Researcher: The target is a thylakoid-associated protein from Nostocales, possibly just one domain of it, and the binder is an antibody Fv.

Target sequence: MTEQELLEAMKLTIIARDWQGYLSFRRQLIALDPKFQSKMRAFYEELSDADLIAYADYFGFDQKLPNHIKEYLKIKEKAKQEERERLAQERTSAWETTIQSSKPILRKPSKD

Starting binder: VH: QVQLVQSGAELKKPGASVKLSCKASGYTLSIAYYSWVKQATGQGLEWIGEILLGDGKAYYNEKFKGRATLTADKSTSTAYMELRSLRSEDSAVYFCARALDGSPYLIWGTGTTVTVSS VL: DIQMTQSPSSLSASVGDRVTITCKASDHIDNYLAWYQQKPGQAPRLLISGAKFLLTGVPSRFSGSGTGKDYTLTISSLQPEDFATYYCQQQYSRPWTFGGGTKVEIK

In silico complex, binder last:
Amino acid sequence: MTEQELLEAMKLTIIARDWQGYLSFRRQLIALDPKFQSKMRAFYEELSDADLIAYADYFGFDQKLPNHIKEYLKIKEKAKQEERERLAQERTSAWETTIQSSKPILRKPSKD
Amino acid sequence: QVQLVQSGAELKKPGASVKLSCKASGYTLSIAYYSWVKQATGQGLEWIGEILLGDGKAYYNEKFKGRATLTADKSTSTAYMELRSLRSEDSAVYFCARALDGSPYLIWGTGTTVTVSS
Amino acid sequence: DIQMTQSPSSLSASVGDRVTITCKASDHIDNYLAWYQQKPGQAPRLLISGAKFLLTGVPSRFSGSGTGKDYTLTISSLQPEDFATYYCQQQYSRPWTFGGGTKVEIK
Repeated sequence: MTEQELLEAMKLTIIARDWQGYLSFRRQLIALDPKFQSKMRAFYEELSDADLIAYADYFGFDQKLPNHIKEYLKIKEKAKQEERERLAQERTSAWETTIQSSKPILRKPSKD
Repeated sequence: QVQLVQSGAELKKPGASVKLSCKASGYTLSIAYYSWVKQATGQGLEWIGEILLGDGKAYYNEKFKGRATLTADKSTSTAYMELRSLRSEDSAVYFCARALDGSPYLIWGTGTTVTVSS
Repeated sequence: DIQMTQSPSSLSASVGDRVTITCKASDHIDNYLAWYQQKPGQAPRLLISGAKFLLTGVPSRFSGSGTGKDYTLTISSLQPEDFATYYCQQQYSRPWTFGGGTKVEIK
């Protein structure tokens, strides 16, 4: 298999959302060209934004990702943190409602 | 955008053979598998087999082994399926699909209708 | 060979309904499962790869789930364009077998 064929296989597996296939072809490419990691920026530039977003959602942050994809990951992480905080607030309110609807007792939420 | 162009409809008598083709547009991808899928009228999808373009190694569903032969022409990016000793139950639409090893079928041809009637 | 048992074989539903389709493998397939949609007179279209990963252009009302041998395709709010037959296919070992299909009819 040539380097060009392995690069195309990596692209096609991303498009098909075949992450295990992608990893298999990437391992073969690195074995063929151990310095391929320095070429990842150019590889990402050949992918559509939709494919890069799917890639980034699965594999997470990579410094070589295009800036707008790295920004997408930052916004996504911020949104996840905000939702986590909202759900925690709802649990606290549900706990407080439960205490008020029961007979008065001197129980507090578990926080030591 | 790769397209798989399949050969035209076939009308055959029982006992005859048919050879279907599936040509990929664009550049040659020797690591691609070309797969063949049968769908009889009103029926589900049935995997027939696949062939690796680059070396011509084929894998078959045991149900079709002995009657189906898969070949490929790397220079034209064309896969072929020959089905021998045709029977009425071979009347179906035959799809080709292209994928890398063990990948799902992202790219499909439009199918070739084969009709086997006496 | 790994057999894929898909259920139901057909169903009728109204626009807006939640639709659930299941596939059961005869052996574990480790999330190597694809879902396809096929409309009459057309080739199948890949919707989901790896049990749960949506392809580009597939509406977010489609989702996939499951593990081991048991997998589910869900359409959260059925639309008129979702009238089709749906197939699963395992990608774990040759032969790459399909489920029997589920025909979804819109009332």

What is the site like?

Modeller: It is largely helical, mixing nonpolar and charged side chains. The heavy chain, HC, meets the target's Glu5, Glu8, Ala9, Leu12 and Phe25, while the light chain, LC, gathers around its Ala16 and Arg17. Binder residues carry HC or LC, numbered sequentially along each chain; the others are the target's. Every structure and outcome here is computed rather than measured.

Researcher: In which direction do HC leucine 29 to lysine and HC leucine 100 to phenylalanine push predicted binding?

Modeller: Sharply downward, with no reliable pose. HC Leu29 lies against Glu8, and HC Leu100 nestles among Ala9, Leu12 and Phe25. A ring may crowd that patch, but either replacement could be responsible. The starting design remains the incumbent, our best so far.

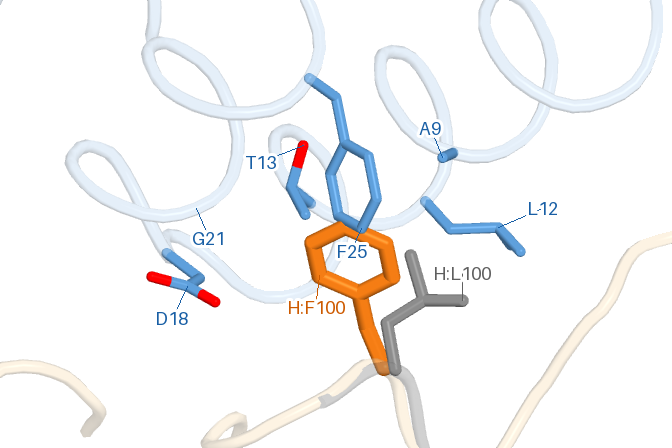
HC leucine 100 to phenylalanine, overlaid on the earlier pose near Ala9, Leu12 and Phe25, with the old side chain gray, the new orange and target residues blue. Here and below, any dashes link polar atoms that lie close in one sampled model; some don't hold up in repeat predictions, and the text doesn't count them.

Researcher: Would LC serine 49 to aspartate and LC leucine 54 to lysine leave it binding any differently?

Modeller: Yes, far more weakly, by prediction. LC Ser49 hydrogen-bonds to the backbone of Ala16 and Arg17, and LC Leu54 bonds to Arg17 through its own backbone. The mutant finds no convincing pose, perhaps because aspartate cannot donate a hydrogen bond as serine does.

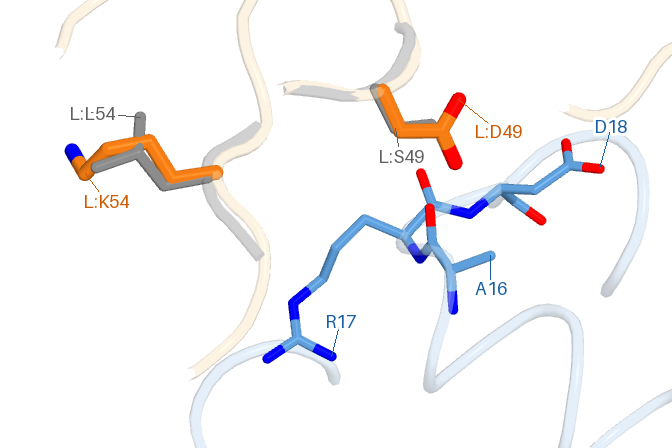
LC serine 49 to aspartate and leucine 54 to lysine, overlaid on the earlier pose beside Ala16, Arg17 and Asp18.

Researcher: Would you expect LC lysine 52 to arginine and LC leucine 54 to proline to help engagement?

Modeller: Yes, they should help, and this mutant becomes the incumbent. The contacts don't explain why: neither residue at LC 52 touches the target consistently, and LC Pro54 only grazes Arg17 where leucine made a backbone bond.

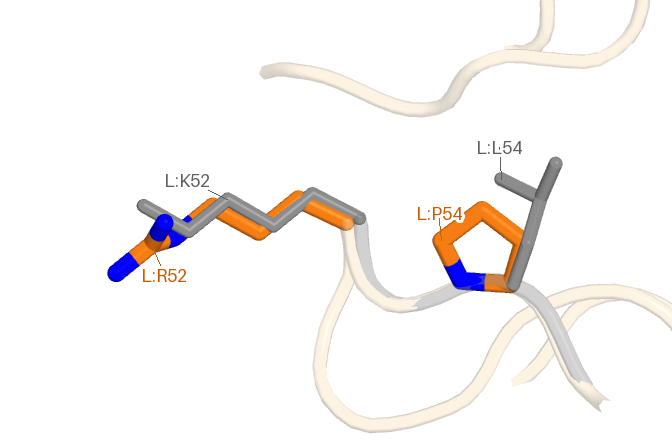
LC leucine 54 to proline and lysine 52 to arginine, with no target residue near enough to draw.

Researcher: Which way do HC leucine 29 to arginine and LC serine 49 to threonine move binding?

Modeller: Far downward in the prediction. No dependable pose remains to preserve their contacts with Glu8, Ala16 and Arg17. Threonine keeps the hydroxyl, but its extra methyl may not fit against the target's backbone. Alternatively, HC 29 may tolerate charge poorly.

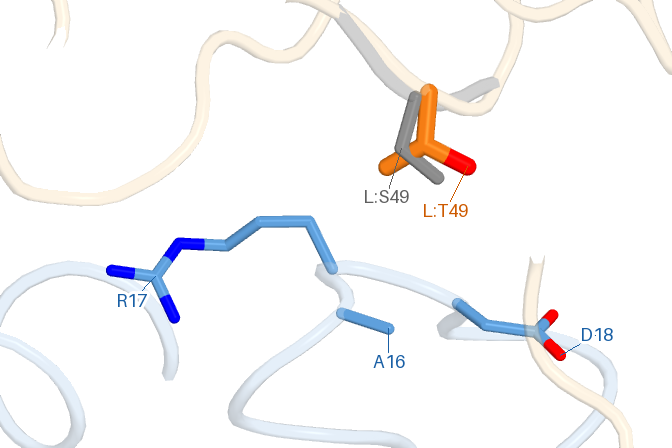
LC serine 49 to threonine, overlaid on the earlier pose beside Ala16, Arg17 and Asp18.

Researcher: Would HC serine 30 to asparagine, HC leucine 106 to phenylalanine, LC phenylalanine 53 to tyrosine and LC threonine 56 to serine make any difference?

Modeller: Yes, modelled binding is much weaker, and the pose shifts. HC 30 loses its hydrogen bond to Glu5, and LC 56 its bond to Arg17. HC Phe106 still meets Ile15, while LC Tyr53 keeps Arg17, Trp19 and Tyr58 and adds Ile105. That extra contact apparently cannot offset the other changes.

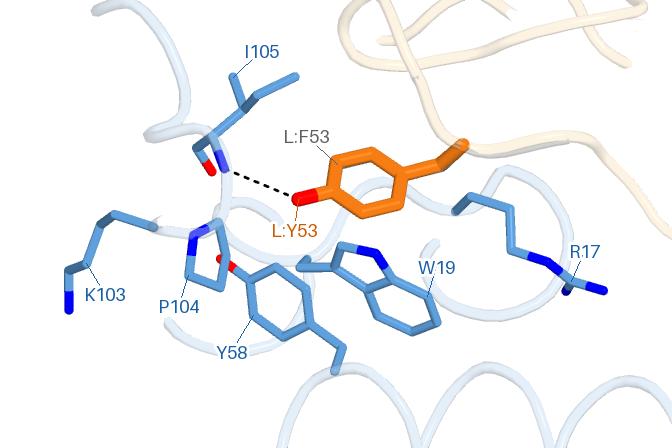
LC phenylalanine 53 to tyrosine near Arg17, Trp19, Tyr58 and Ile105, with the old binder overlaid on the new pose.

Researcher: Should HC tyrosine 27 to lysine, HC leucine 52 to isoleucine and LC tryptophan 96 to arginine help?

Modeller: No, predicted engagement seems unaffected, so the incumbent stays. HC Tyr27 rests on Glu8 and hydrogen-bonds to it, whereas lysine merely brushes Gln4, suggesting that bond is dispensable. The other two positions make no lasting contact before or after.

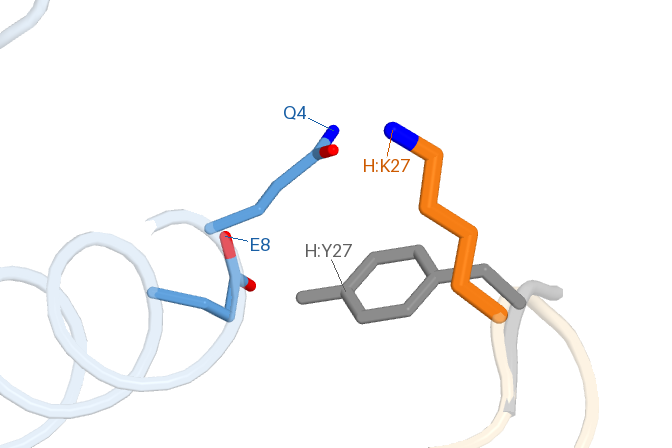
HC tyrosine 27 to lysine, with Gln4 and Glu8.

Researcher: Where do HC isoleucine 31 to aspartate, LC phenylalanine 53 to aspartate and LC proline 54 to phenylalanine send binding?

Modeller: Steeply downward, as computed, leaving no credible pose. HC Ile31 covers Met1, Glu5 and Ala9; LC Phe53 lies against Arg17, Trp19 and Tyr58; LC Pro54 just skims Arg17. Swapping two hydrophobic side chains for short acids probably sacrifices packing and buries charge.

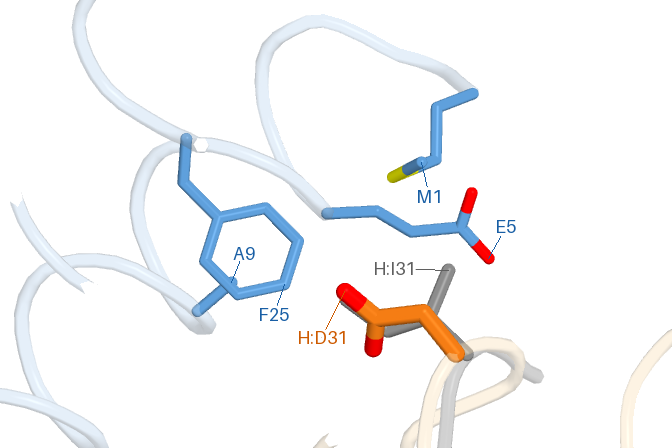
HC isoleucine 31 to aspartate, overlaid on the earlier pose among Met1, Glu5, Ala9 and Phe25.

Researcher: Would it bind differently with LC leucine 55 to isoleucine, LC glutamine 91 to lysine and LC tryptophan 96 to arginine?

Modeller: Yes, more strongly, the prediction says, and all three enter the incumbent. LC Ile55 sits on Ala16 and Arg17 as leucine did, and the other two make no steady contact. Elsewhere, HC Ser103 now presses against Asp18 and HC Pro104 against Ala16. The HC loop may settle better, though no single replacement can claim credit.

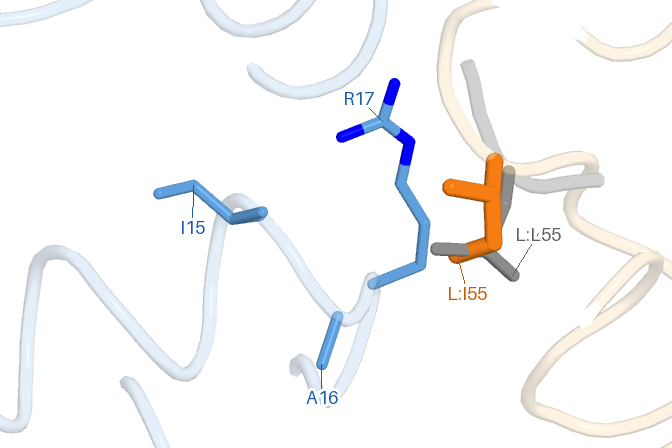
LC leucine 55 to isoleucine, with Ile15, Ala16 and Arg17.

Researcher: Would you expect help from HC serine 103 to valine and HC leucine 106 to isoleucine?

Modeller: No, they should hinder engagement badly. Valine lacks the hydroxyl that bonds to Asp18, a likely cause. HC Ile106 adds Ala16 to its Ile15 contact and HC Leu100 picks up Leu12, but the pose moves and HC Pro104 leaves Ala16.

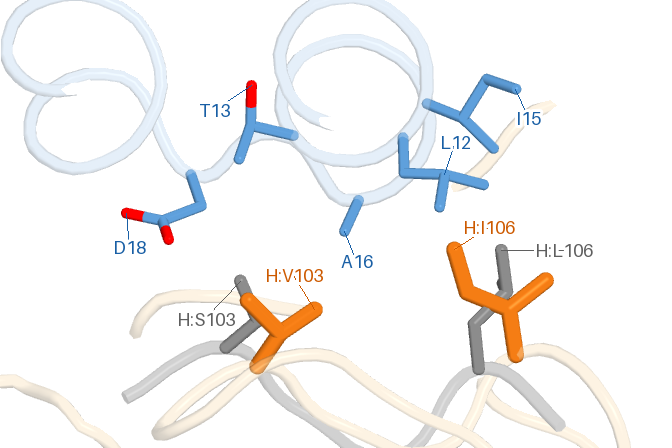
HC serine 103 to valine and leucine 106 to isoleucine, near Ile15, Ala16 and Asp18.

Researcher: In which direction do HC tyrosine 27 to glutamate, HC leucine 29 to arginine, HC serine 103 to isoleucine and LC arginine 52 to glutamine push it?

Modeller: Predicted binding falls a long way, with no trustworthy pose. The first two replace residues lying on Glu8, which might repel glutamate, and isoleucine cannot keep the side-chain bond to Asp18. LC Arg52 only skirts Tyr58, so seems a less likely cause.

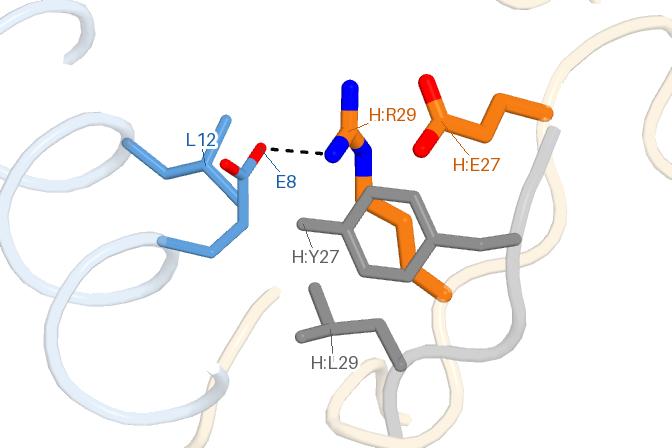
HC leucine 29 to arginine and tyrosine 27 to glutamate, with Glu8 and Leu12.

Researcher: Would HC isoleucine 31 to methionine, HC leucine 100 to valine, LC proline 54 to aspartate and LC isoleucine 55 to methionine alter binding?

Modeller: Yes, it is predicted to weaken. HC Met31 adds Glu5 and Leu6 to its contacts, HC Val100 adds Leu12, and LC Met55 retains Ala16 and Arg17. However, LC Asp54 loses the backbone bond to Arg17 that proline makes in this incumbent. Touching more residues need not mean fitting better.

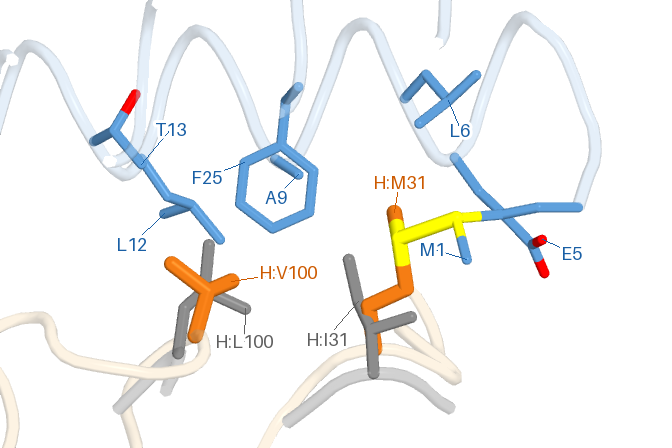
HC isoleucine 31 to methionine and leucine 100 to valine, near Met1, Glu5, Leu6, Ala9, Leu12 and Phe25.

Researcher: Are HC tyrosine 27 to lysine, HC serine 30 to threonine and HC aspartate 101 to histidine likely to help?

Modeller: No, they should hinder it severely, and no clear pose emerges. Lysine at HC 27 is tolerated in an earlier mutant, so suspicion falls on the others. HC Ser30 holds Glu5 through both backbone and side chain, a geometry threonine may disturb. HC Asp101 hardly reaches Asp18, but could shape its loop.

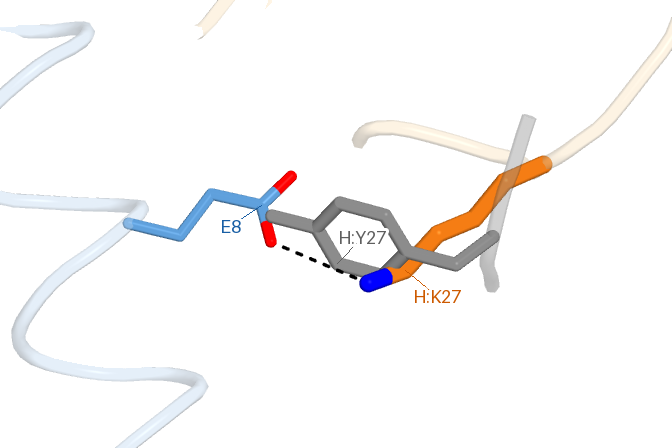
HC tyrosine 27 to lysine, with Glu8.

Researcher: Which way does binding go with HC serine 103 to glycine and HC leucine 106 to phenylalanine?

Modeller: Well down, in the model. HC Phe106 reaches Ala16 as well as Ile15, but glycine gives up the hydrogen bond and snug contact with Asp18. Both larger and smaller replacements for this serine accompany heavy losses, which points toward its hydroxyl.

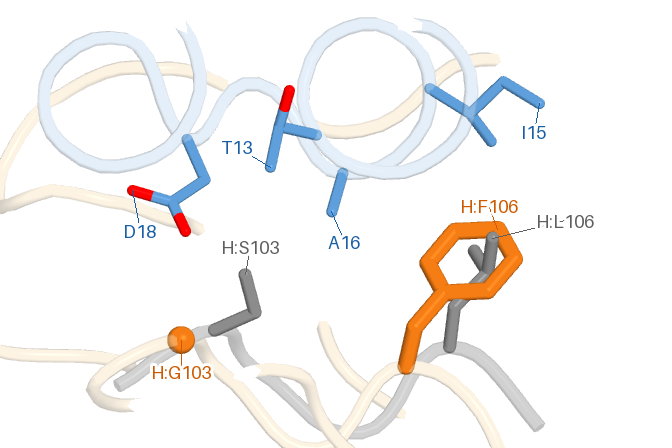
HC leucine 106 to phenylalanine and serine 103 to glycine, near Ile15, Ala16 and Asp18.

Researcher: Would HC leucine 100 to tyrosine, HC leucine 106 to threonine, LC serine 49 to glutamate and LC proline 54 to glutamine change anything?

Modeller: Yes, expected binding is far weaker, without a settled pose. The HC leucines supply nonpolar contact with Ala9, Phe25 and Ile15, and the LC pair bond to Ala16 and Arg17. A ring at HC 100 and a larger residue at LC 49 may each be too bulky.

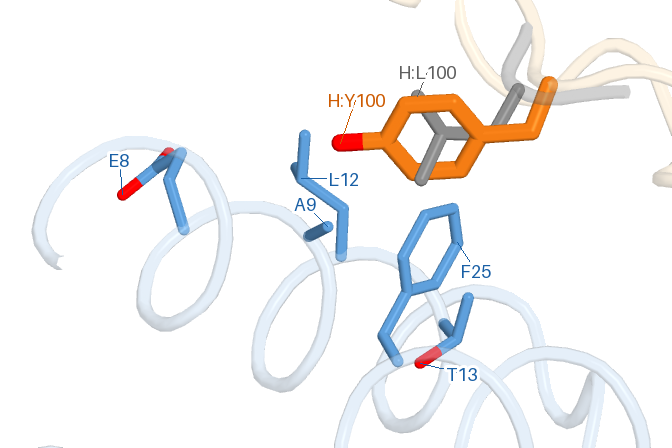
HC leucine 100 to tyrosine, overlaid on the earlier pose near Ala9, Leu12 and Phe25.

Researcher: Would you expect HC tyrosine 27 to lysine, HC isoleucine 31 to leucine, HC alanine 32 to phenylalanine and LC threonine 56 to leucine to help?

Modeller: Yes, they should, and this mutant is the new incumbent. HC Phe32 reaches Leu12, which alanine does not, and HC Leu100 joins it there. HC Leu31 trades Ala9 for Glu5, which HC Leu29 also gains. HC Lys27 lets go of Glu8, and LC Leu56 keeps Ala50 but drops bonds to Arg17 and Asp51. HC Pro104, HC Leu106 and LC Pro54 also loosen. Burying Leu12 may outweigh these losses, though the replacements cannot be separated.

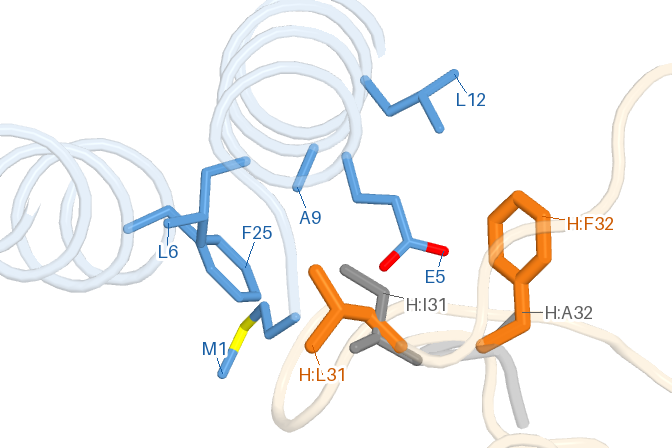
HC isoleucine 31 to leucine and alanine 32 to phenylalanine, near Met1, Glu5, Leu12 and Phe25.

Researcher: In which direction do HC phenylalanine 32 to leucine, HC leucine 106 to isoleucine and LC proline 54 to leucine push binding?

Modeller: Nowhere much; the prediction stays put, as does the incumbent. HC Leu32 scarcely reaches Leu12 and HC Ser30 loses its backbone bond to Glu5. In possible compensation, HC Ile106 settles on Ile15 and Ala16, HC Leu29 gains Ala9, and HC Pro104 regains Ala16. LC 54 only brushes Arg17 either way.

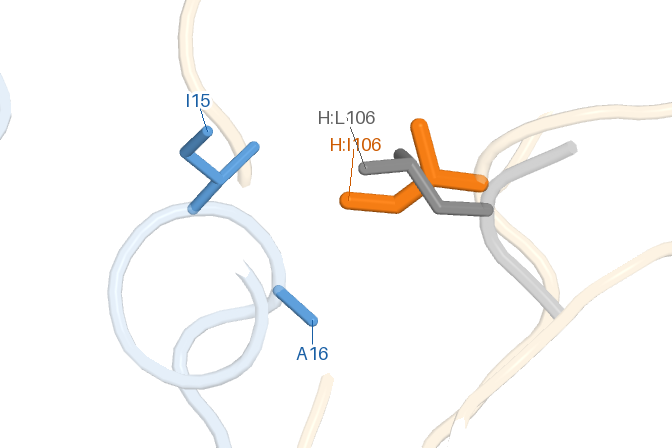
HC leucine 106 to isoleucine, with Ile15 and Ala16.

Researcher: Would HC leucine 29 to asparagine, HC leucine 31 to tryptophan and LC serine 49 to leucine leave it binding differently?

Modeller: Yes, much more weakly by prediction, with no secure pose. Asparagine offers less nonpolar surface to Glu5 and Glu8, tryptophan may overfill the space by Met1 and Phe25, and leucine has no hydroxyl for the backbone of Ala16 and Arg17.

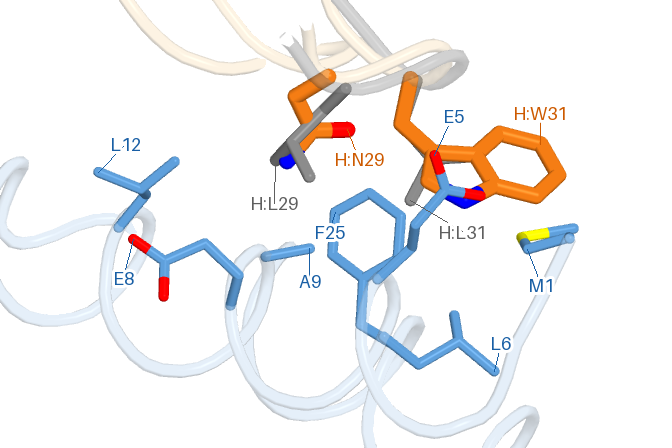
HC leucine 31 to tryptophan and leucine 29 to asparagine, overlaid on the earlier pose near Met1, Glu5, Glu8 and Phe25.

Researcher: Which design comes out best overall?

Modeller: The incumbent carrying HC Lys27, Leu31 and Phe32 with LC Arg52, Pro54, Ile55, Leu56, Lys91 and Arg96. Its predicted binding is far better than the start's, and its interface is confidently modelled.

Final binder: VH: QVQLVQSGAELKKPGASVKLSCKASGKTLSLFYYSWVKQATGQGLEWIGEILLGDGKAYYNEKFKGRATLTADKSTSTAYMELRSLRSEDSAVYFCARALDGSPYLIWGTGTTVTVSS VL: DIQMTQSPSSLSASVGDRVTITCKASDHIDNYLAWYQQKPGQAPRLLISGARFPILGVPSRFSGSGTGKDYTLTISSLQPEDFATYYCQQKYSRPRTFGGGTKVEIK

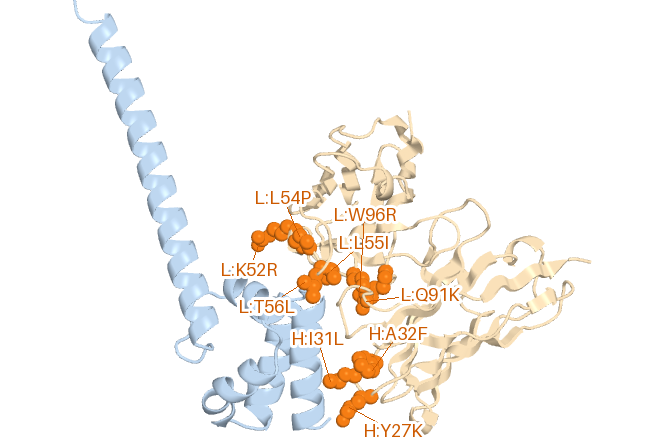
The whole final complex, target pale blue and binder pale orange, with side chains that differ from the start as orange spheres.

Researcher: So what does this target want from a binder?

Modeller: The predictions favor nonpolar cover over its first helix and Phe25: leucines at HC 29, 31 and 100, with phenylalanine at HC 32 reaching Leu12. They favor small hydroxyl side chains at three places: HC Ser30 for Glu5, HC Ser103 for Asp18, and LC Ser49 for the backbone of Ala16 and Arg17. LC Phe53 supplies a ring against Arg17, Trp19 and Tyr58, LC Tyr32 bonds to Gln20, and aliphatic residues at LC 55 and 56 cover Ala16 and Ala50.

Every mutant replaces several residues, so individual preferences remain inferences. Still, the predictions argue against replacing those serines, even with threonine, against charged or polar residues at HC 29, against rings at HC 100, and against aspartate at HC 31 or LC 53. Here they favor close fit over simply placing opposite charges near each other.